Engineer: An aspartate on a loop of the target, formyltetrahydrofolate deformylase from Gammaproteobacteria, sits right against the CDR3 of our nanobody.

The target sequence is: MKLKLTPTQNLCVGFLESGYELIQLDEQFFFVKGDRRQKVLPKTLEALVNRGALLHQKDGSYCLTDEFMEHRRRMRSPDSAQAIRH

The starting nanobody is: EVQLVESGGGVVQPGRSLRLSCAASGFTVSWSAMHWVRQAPGKGLEWIGNILFAGRTEYNPSLKSLVTISRDDSTNTLYLQMNSLRAEDTAIYYCARAQRVLNVSGEVELEIYWGKGTLVTVSS

Predicted starting complex, target first:
């Protein structure tokens, strides 16, 4: 799977990785955590779903897909970092 | 105000097809996790399937060959197409929206909003 994300898409992934939850208020979407709110456009979410990074779930929540999370872990593995230092 | 109104139910003969509609207002159907659920007389709720963001669908495996869920974004309407109807398909059919909402404490929680239902009777 090739998953080259735009800077905006990468930022959205970062919010989810940081424990934000995506909700809809009126006609707008927000990443929320405690008092923090960050707006996101529906087309950005659609692109992430279509690229296989984001999964819209039956309960209306969003999560990162297992495939995408595994891909990101491989790129940041301590073993990979150790190999580079050699 | 969120509203879901199902229509298209009625009496149909076995083997026929029927399309149910769910007219939504107060929110955008295409951005929502939308479900069809039915309840036969004297039975519990049976999940039929859903349509999710970007048009992804999932179906109850026992019904997958008989049903199709779709939507029309321009009319904000959800549809259930049912084919080869049988007497056991007699039920009240509901559409529902599953959503994560922010409560008064600032915590995210699950909300399920149900339509009023439409009765389908399959009888010869």
């Amino acid at each position: 799977m090739k998953l080259k994300l735009t800077p905006t898409q990468n930022l959205c992934v970062g919010f989810l990785e940081s424990g934000y939850e995506l909700i809809q208020l009126d006609e707008q979407f927000f990443f929320v955590k405690g008092d923090r709110r960050q707006k996101v456009l529906p087309k950005t979410l659609e692109a992430l779903v279509n690229r296989g990074a984001l999964l819209h779930q039956k309960d209306g929540s969003y999560c990162l897909t297992d495939e995408f999370m595994e891909h990101r872990r491989r790129m940041r593995s301590p073993d990979s970092a150790q190999a580079i230092r050699h | 105000e969120v509203q879901l109104v199902e229509s298209g139910g009625g009496v149909v003969q076995p083997g026929r097809s029927l399309r149910l509609s769910c007219a939504a207002s107060g929110f955008t159907v295409s951005w929502s996790a939308m479900h069809w659920v039915r309840q036969a007389p004297g039975k519990g709720l049976e999940w039929i399937g859903n349509i999710l963001f970007a048009g992804r669908t999932e179906y109850n495996p026992s019904l997958k060959s008989l049903v199709t869920i779709s939507r029309d974004d321009s009319t904000n309407t959800l549809y259930l197409q049912m084919n080869s109807l049988r007497a056991e398909d007699t039920a009240i059919y509901y559409c529902a929206r599953a959503q994560r909402v922010l409560n008064v404490s600032g915590e995210v929680e699950l909300e399920i909003y149900w339509g009023k239902g439409t009765l389908v009777t399959v009888s010869s």

How do the two meet?

Analyst: All structures and binding changes here are computed, and none is confirmed by experiment. Numbering runs sequentially along each chain, without an antibody scheme. That aspartate is the target's Asp59, and CDR3 also reaches its Glu21 and Ile23. CDR1 lies against target Glu27, Phe29 and Pro42, while CDR2 covers target His56 and the helix bearing Leu45, Glu46 and Val49. The starting design is our first reference.

Engineer: In what direction, if any, would Q99H with V108R, both in CDR3, move binding?

Analyst: Sharply downward, by prediction, so the reference stays. Binder Val108 rests on target Glu21 and Ile23, while binder Gln99 only grazes the surface. The mutant has no reliable pose from which to read new contacts. Arginine may be too long and polar for the valine's place, but either substitution could be responsible.

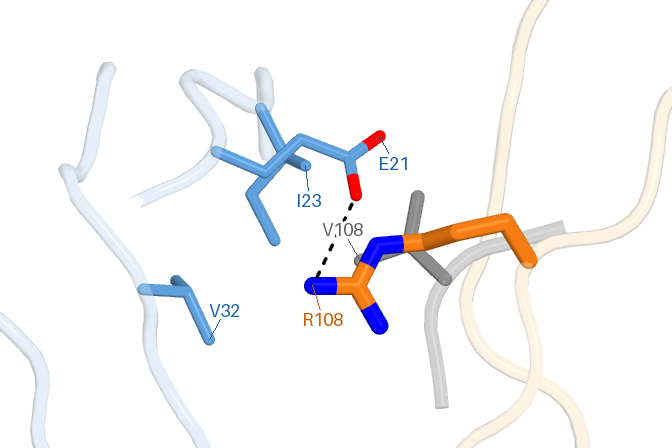
V108R is shown beside target Glu21, Ile23 and Val32, with the old side chain gray, the new one orange and target residues blue. Only one of the repeated predictions is pictured each time, with dashes for its possible hydrogen bonds; some don't hold up in repeat predictions, and the text doesn't count them.

Engineer: Up, down or flat: how does F53L in CDR2 affect binding?

Analyst: Down, in the prediction, and it is set aside. Binder Phe53 lies against target Leu45, Glu46, Val49 and His56, and its backbone hydrogen-bonds to that histidine. The smaller leucine might cover this patch less well in the present background, though the mutant cannot be placed firmly enough to tell.

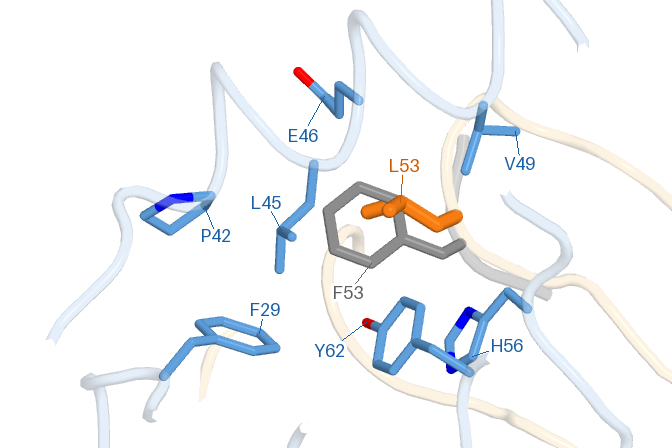
F53L is shown among target residues including Leu45, Glu46, Val49, His56 and Tyr62.

Engineer: How does L110T in CDR3 alter the way the binder recognises the target?

Analyst: Predicted recognition improves, and this mutant becomes the reference. Binder Leu110 simply leans on target Asp59. Threonine keeps that contact and adds a hydrogen bond to the aspartate's backbone, so a small polar side chain seems to suit this charged loop. Backbone hydrogen bonds also appear between binder Thr28 and target Glu27, and between binder Arg100 and target Gln24.

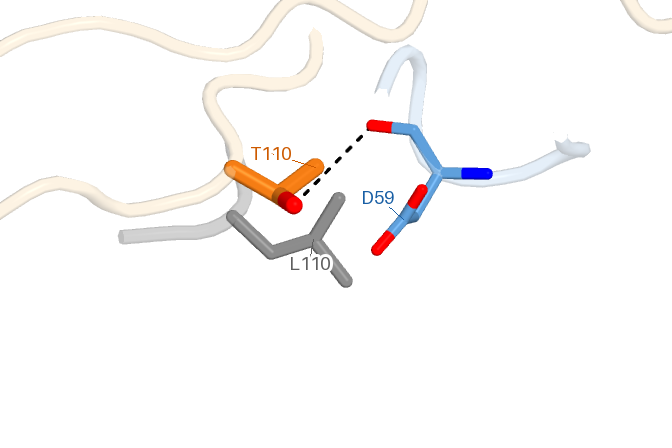
L110T is shown next to target Asp59.

Engineer: Say what V108H does to the interaction.

Analyst: It is predicted to loosen it greatly, so valine stays. The valine's fit against target Glu21 and Ile23 gives way to no dependable binding mode. Histidine is larger and more polar, which suggests that this spot prefers a compact hydrophobic group.

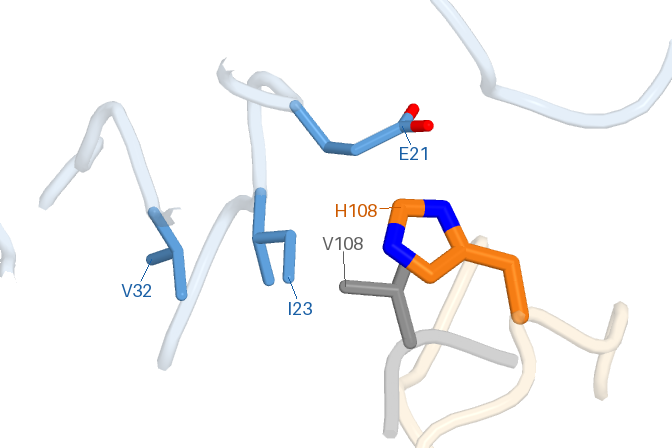
V108H is shown with target Glu21, Ile23 and Val32.

Engineer: Which way, if any, would G26E in CDR1 with R100P in CDR3 move binding?

Analyst: Far downward, as modelled, and neither is kept. Binder Arg100 forms salt bridges with target Glu21 and Asp59 and pairs its backbone with that of target Gln24. Proline has neither the charge nor a backbone NH. Binder Gly26 skims target Glu27, which could repel a glutamate. Both explanations are inferences, since the mutant's placement is uncertain.

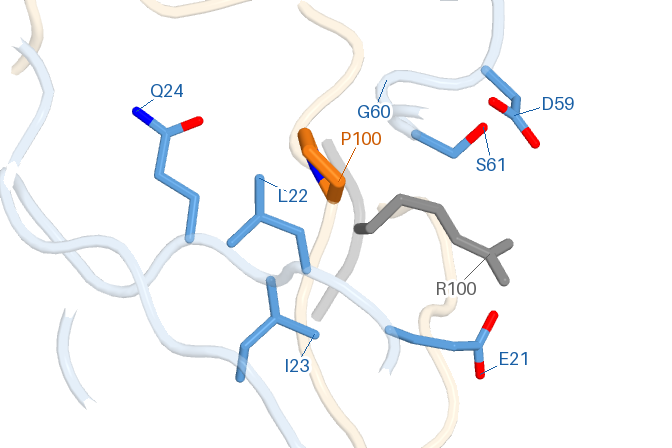
R100P is laid onto the earlier design's pose, near target Glu21, Ile23, Gln24 and Asp59.

Engineer: Is binding up, down or flat with W31K in CDR1?

Analyst: Predicted binding is well down, and the reference stands. Binder Trp31 lies on target Phe29 and Pro42, whereas the lysine mutant finds no convincing pose. A flexible, charged chain probably cannot replace a broad ring against those nonpolar residues.

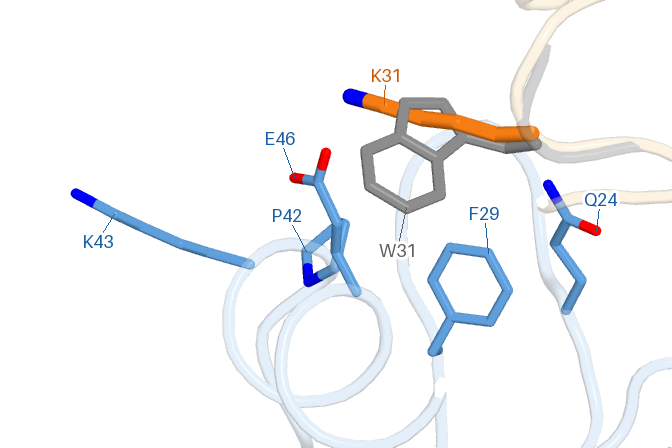
W31K is laid onto the earlier design's pose, near target Phe29, Pro42, Lys43 and Glu46.

Engineer: How do R100L and L102Y together, both in CDR3, alter recognition?

Analyst: Computed recognition worsens greatly, so both are dropped. Leucine cannot make the arginine's salt bridges to target Glu21 and Asp59, and tyrosine adds bulk where binder Leu102 meets target Ile23. The new contacts are unresolved, and the loss cannot be divided between the substitutions.

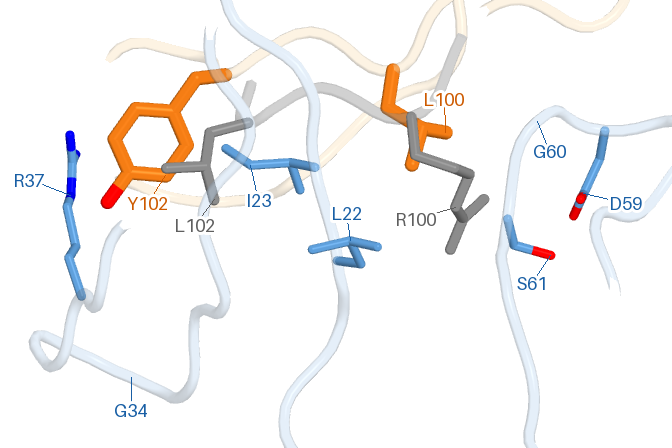
R100L and L102Y are laid onto the earlier design's pose, near target Leu22, Ile23, Asp59 and Ser61.

Engineer: What does T28D in CDR1, paired with T110K, do to the interaction?

Analyst: It loosens the modelled interaction severely, and both threonines remain. In the reference, binder Thr28 hydrogen-bonds to target Glu27, and binder Thr110 to the backbone of target Asp59. The mutant yields no trustworthy pose. Aspartate would face a like charge, and lysine, despite its complementary charge, may be too long to reproduce threonine's close fit.

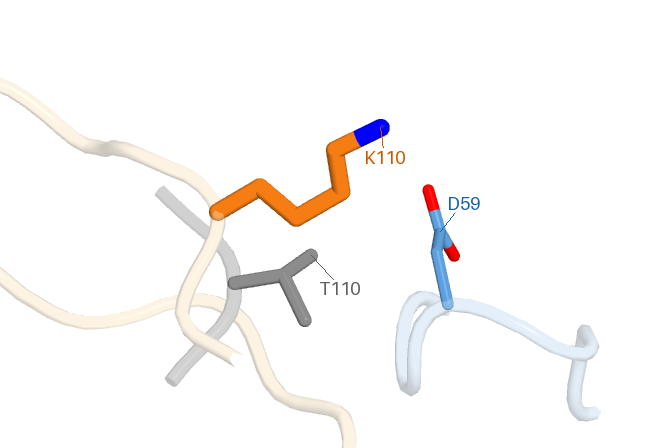
T110K is shown beside target Asp59.

Engineer: In what direction would S32N in CDR1, combined with F53L, move binding?

Analyst: Upward, by prediction, and the pair enters the reference. Binder Ser32 hardly reaches target Gln24, but the longer asparagine hydrogen-bonds to it. Binder Leu53 keeps the phenylalanine's contacts with target Leu45, Glu46, Val49, His56 and Tyr62, including the backbone hydrogen bond, while binder Arg56 loses touch with target Leu55. Since F53L alone fares worse in the starting design, the new bond is a plausible explanation, but no mutant isolates S32N.

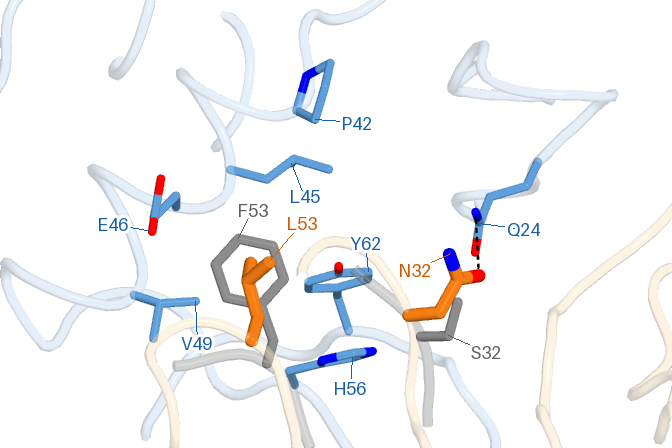
F53L and S32N are shown with target residues including Gln24, Leu45, Val49, His56 and Tyr62.

Engineer: Up, down or flat for S30R in CDR1 with Q99V in CDR3?

Analyst: Up, as computed, and both are carried forward. Binder Ser30 has no lasting contact, whereas arginine reaches target Glu46 to form a salt bridge. Binder Val99 sits against target Gln24, as the glutamine does. Elsewhere, binder Ala54 meets target Val49 and binder Arg97 hydrogen-bonds to target Gln24, though binder Thr28 loses its backbone bond to target Glu27. The charge pair may help, but the gain belongs to the substitutions jointly.

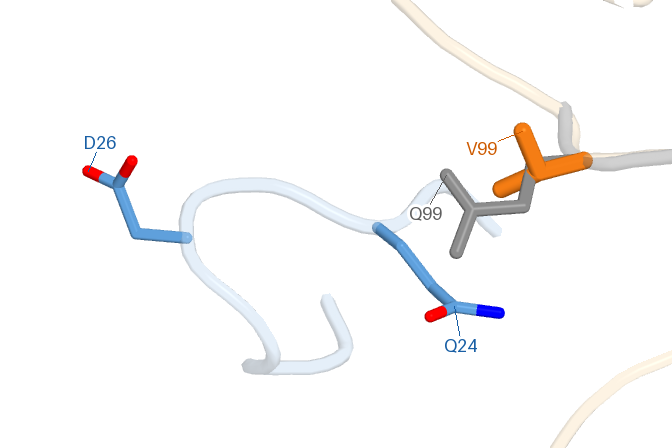
Q99V is shown near target Gln24 and Asp26.

Engineer: How does G26R alter recognition?

Analyst: Predicted recognition is essentially unchanged, so the reference keeps glycine. Either residue only brushes target Glu27. An opposite charge nearby seems to offer little when no salt bridge forms.

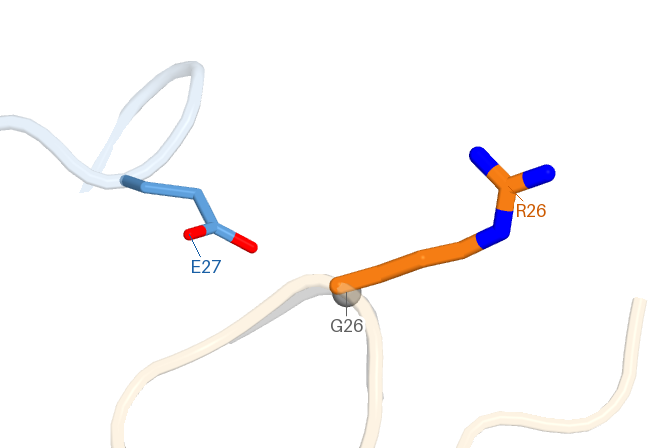
G26R is shown beside target Glu27.

Engineer: Say what R100G does to the interaction.

Analyst: It is expected to loosen it greatly, and arginine stays. Glycine makes no steady contact, giving up the salt bridges to target Glu21 and Asp59, the backbone bond to Gln24 and the packing against Gly60 and Ser61. The binder shifts, and its Leu53 leaves target Tyr62. As a lone substitution, this suggests that Arg100 anchors the whole nanobody.

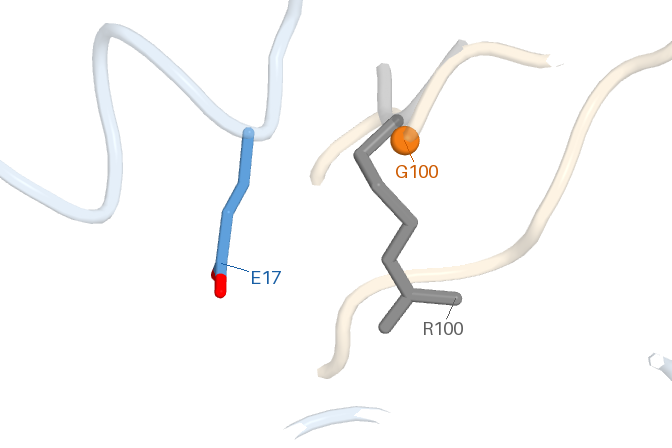
R100G is shown with the old binder laid onto the new pose and target Glu17 drawn.

Engineer: Which way, if any, would G26H with R56Y in CDR2 move binding?

Analyst: Neither way; predicted binding stays about level, and the reference is retained. Binder His26 remains at the fringe of target Glu27, and binder Tyr56 rests on target Val49 just as the arginine does. Both positions appear tolerant.

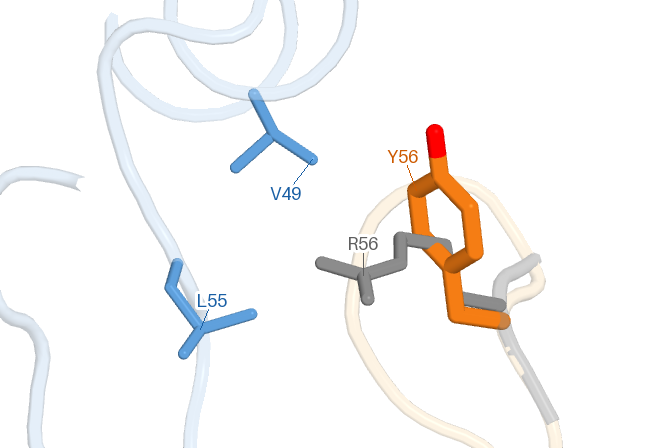
R56Y is shown with target Val49 and Leu55.

Engineer: Up, down or flat for L102H with V108L?

Analyst: Far down, in the prediction, so neither is adopted. Binder His102 still touches target Ile23, binder Leu108 still touches target Glu21 and Ile23, and both now reach target Val32. Binder Leu53 gains contact with target Val49, and binder Arg100 with target Ile23, but that arginine loses its salt bridges to Glu21 and Asp59. The new side chains may nudge it out of position, and the added packing apparently does not compensate.

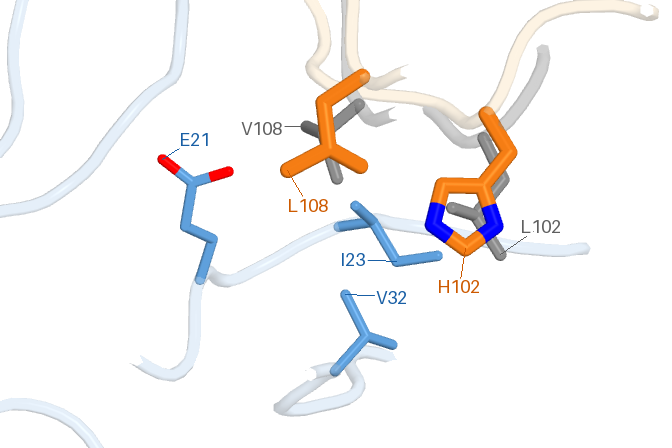
V108L and L102H are shown with target Glu21, Ile23 and Val32.

Engineer: How does A54D in CDR2 change recognition?

Analyst: Modelled recognition worsens, and alanine stays. Aspartate still contacts target Val49, and binder Arg56 gains a hydrogen bond to the backbone of target His56, but binder Leu53 comes away from target Leu45. A carboxylate is probably ill suited to lying against a valine, with target Glu46 nearby.

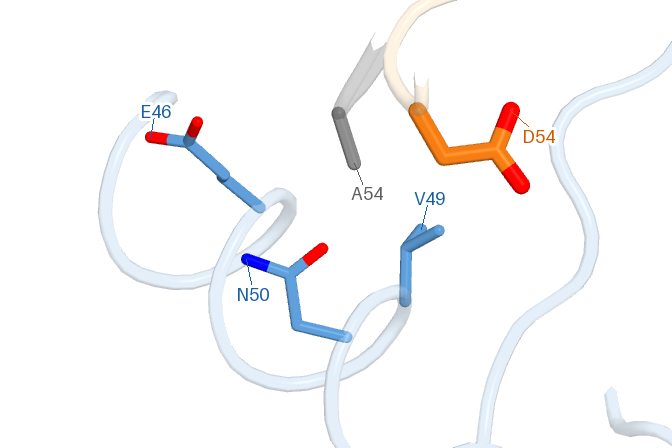
A54D is shown near target Glu46, Val49 and Asn50.

Engineer: What does V104A in CDR3 do to the interaction?

Analyst: Nothing notable; the predicted interaction holds, and the reference is unchanged. Neither valine nor alanine keeps in contact with the target, so trimming this side chain presumably costs little.

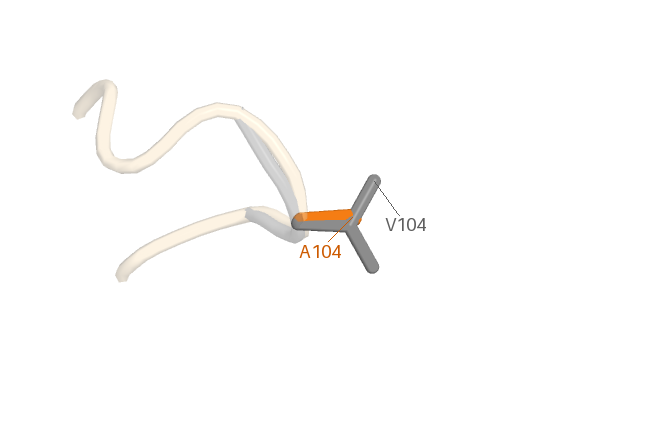
V104A is shown with no target residue close enough to be drawn.

Engineer: Which design comes out best overall?

Analyst: The one carrying S30R, S32N, F53L, Q99V and L110T. It is predicted to bind far better than the start, and its interface is modelled with confidence.

Its sequence is: EVQLVESGGGVVQPGRSLRLSCAASGFTVRWNAMHWVRQAPGKGLEWIGNILLAGRTEYNPSLKSLVTISRDDSTNTLYLQMNSLRAEDTAIYYCARAVRVLNVSGEVETEIYWGKGTLVTVSS

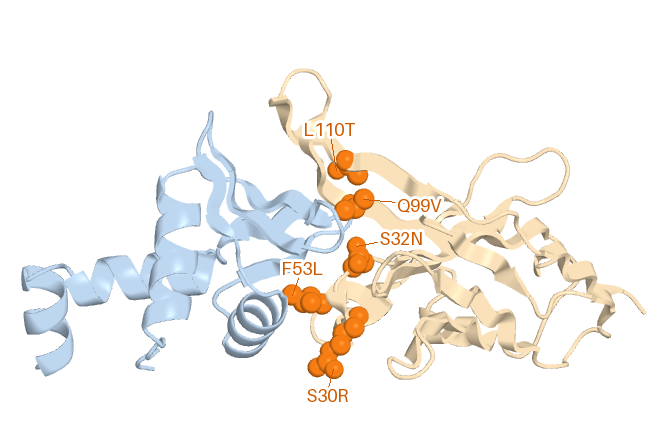
The whole final complex is shown with the target pale blue, the binder pale orange and the side chains that differ from the start as orange spheres.

Engineer: What does this target want from a binder?

Analyst: The predictions favor an arginine at binder position 100 that bridges target Glu21 and Asp59. Around it they favor the aliphatic Leu102 and Val108 against target Ile23, and a small hydrogen-bonding Thr110 at the backbone of target Asp59.

In CDR1 they favor a broad aromatic, Trp31, over target Phe29 and Pro42. The best design also has Arg30 paired with target Glu46 and Asn32 bonded to target Gln24, though each arrives with a second substitution. In CDR2, position 53 is hydrophobic against the target helix, with leucine succeeding only alongside Asn32, and a small, neutral Ala54 suits target Val49. Binder positions 26, 56 and 104 seem to leave some freedom.

The predictions argue against replacing binder Arg100 or disturbing its salt bridges, against larger side chains at 108, against lysine at 31 and against an acid at 54.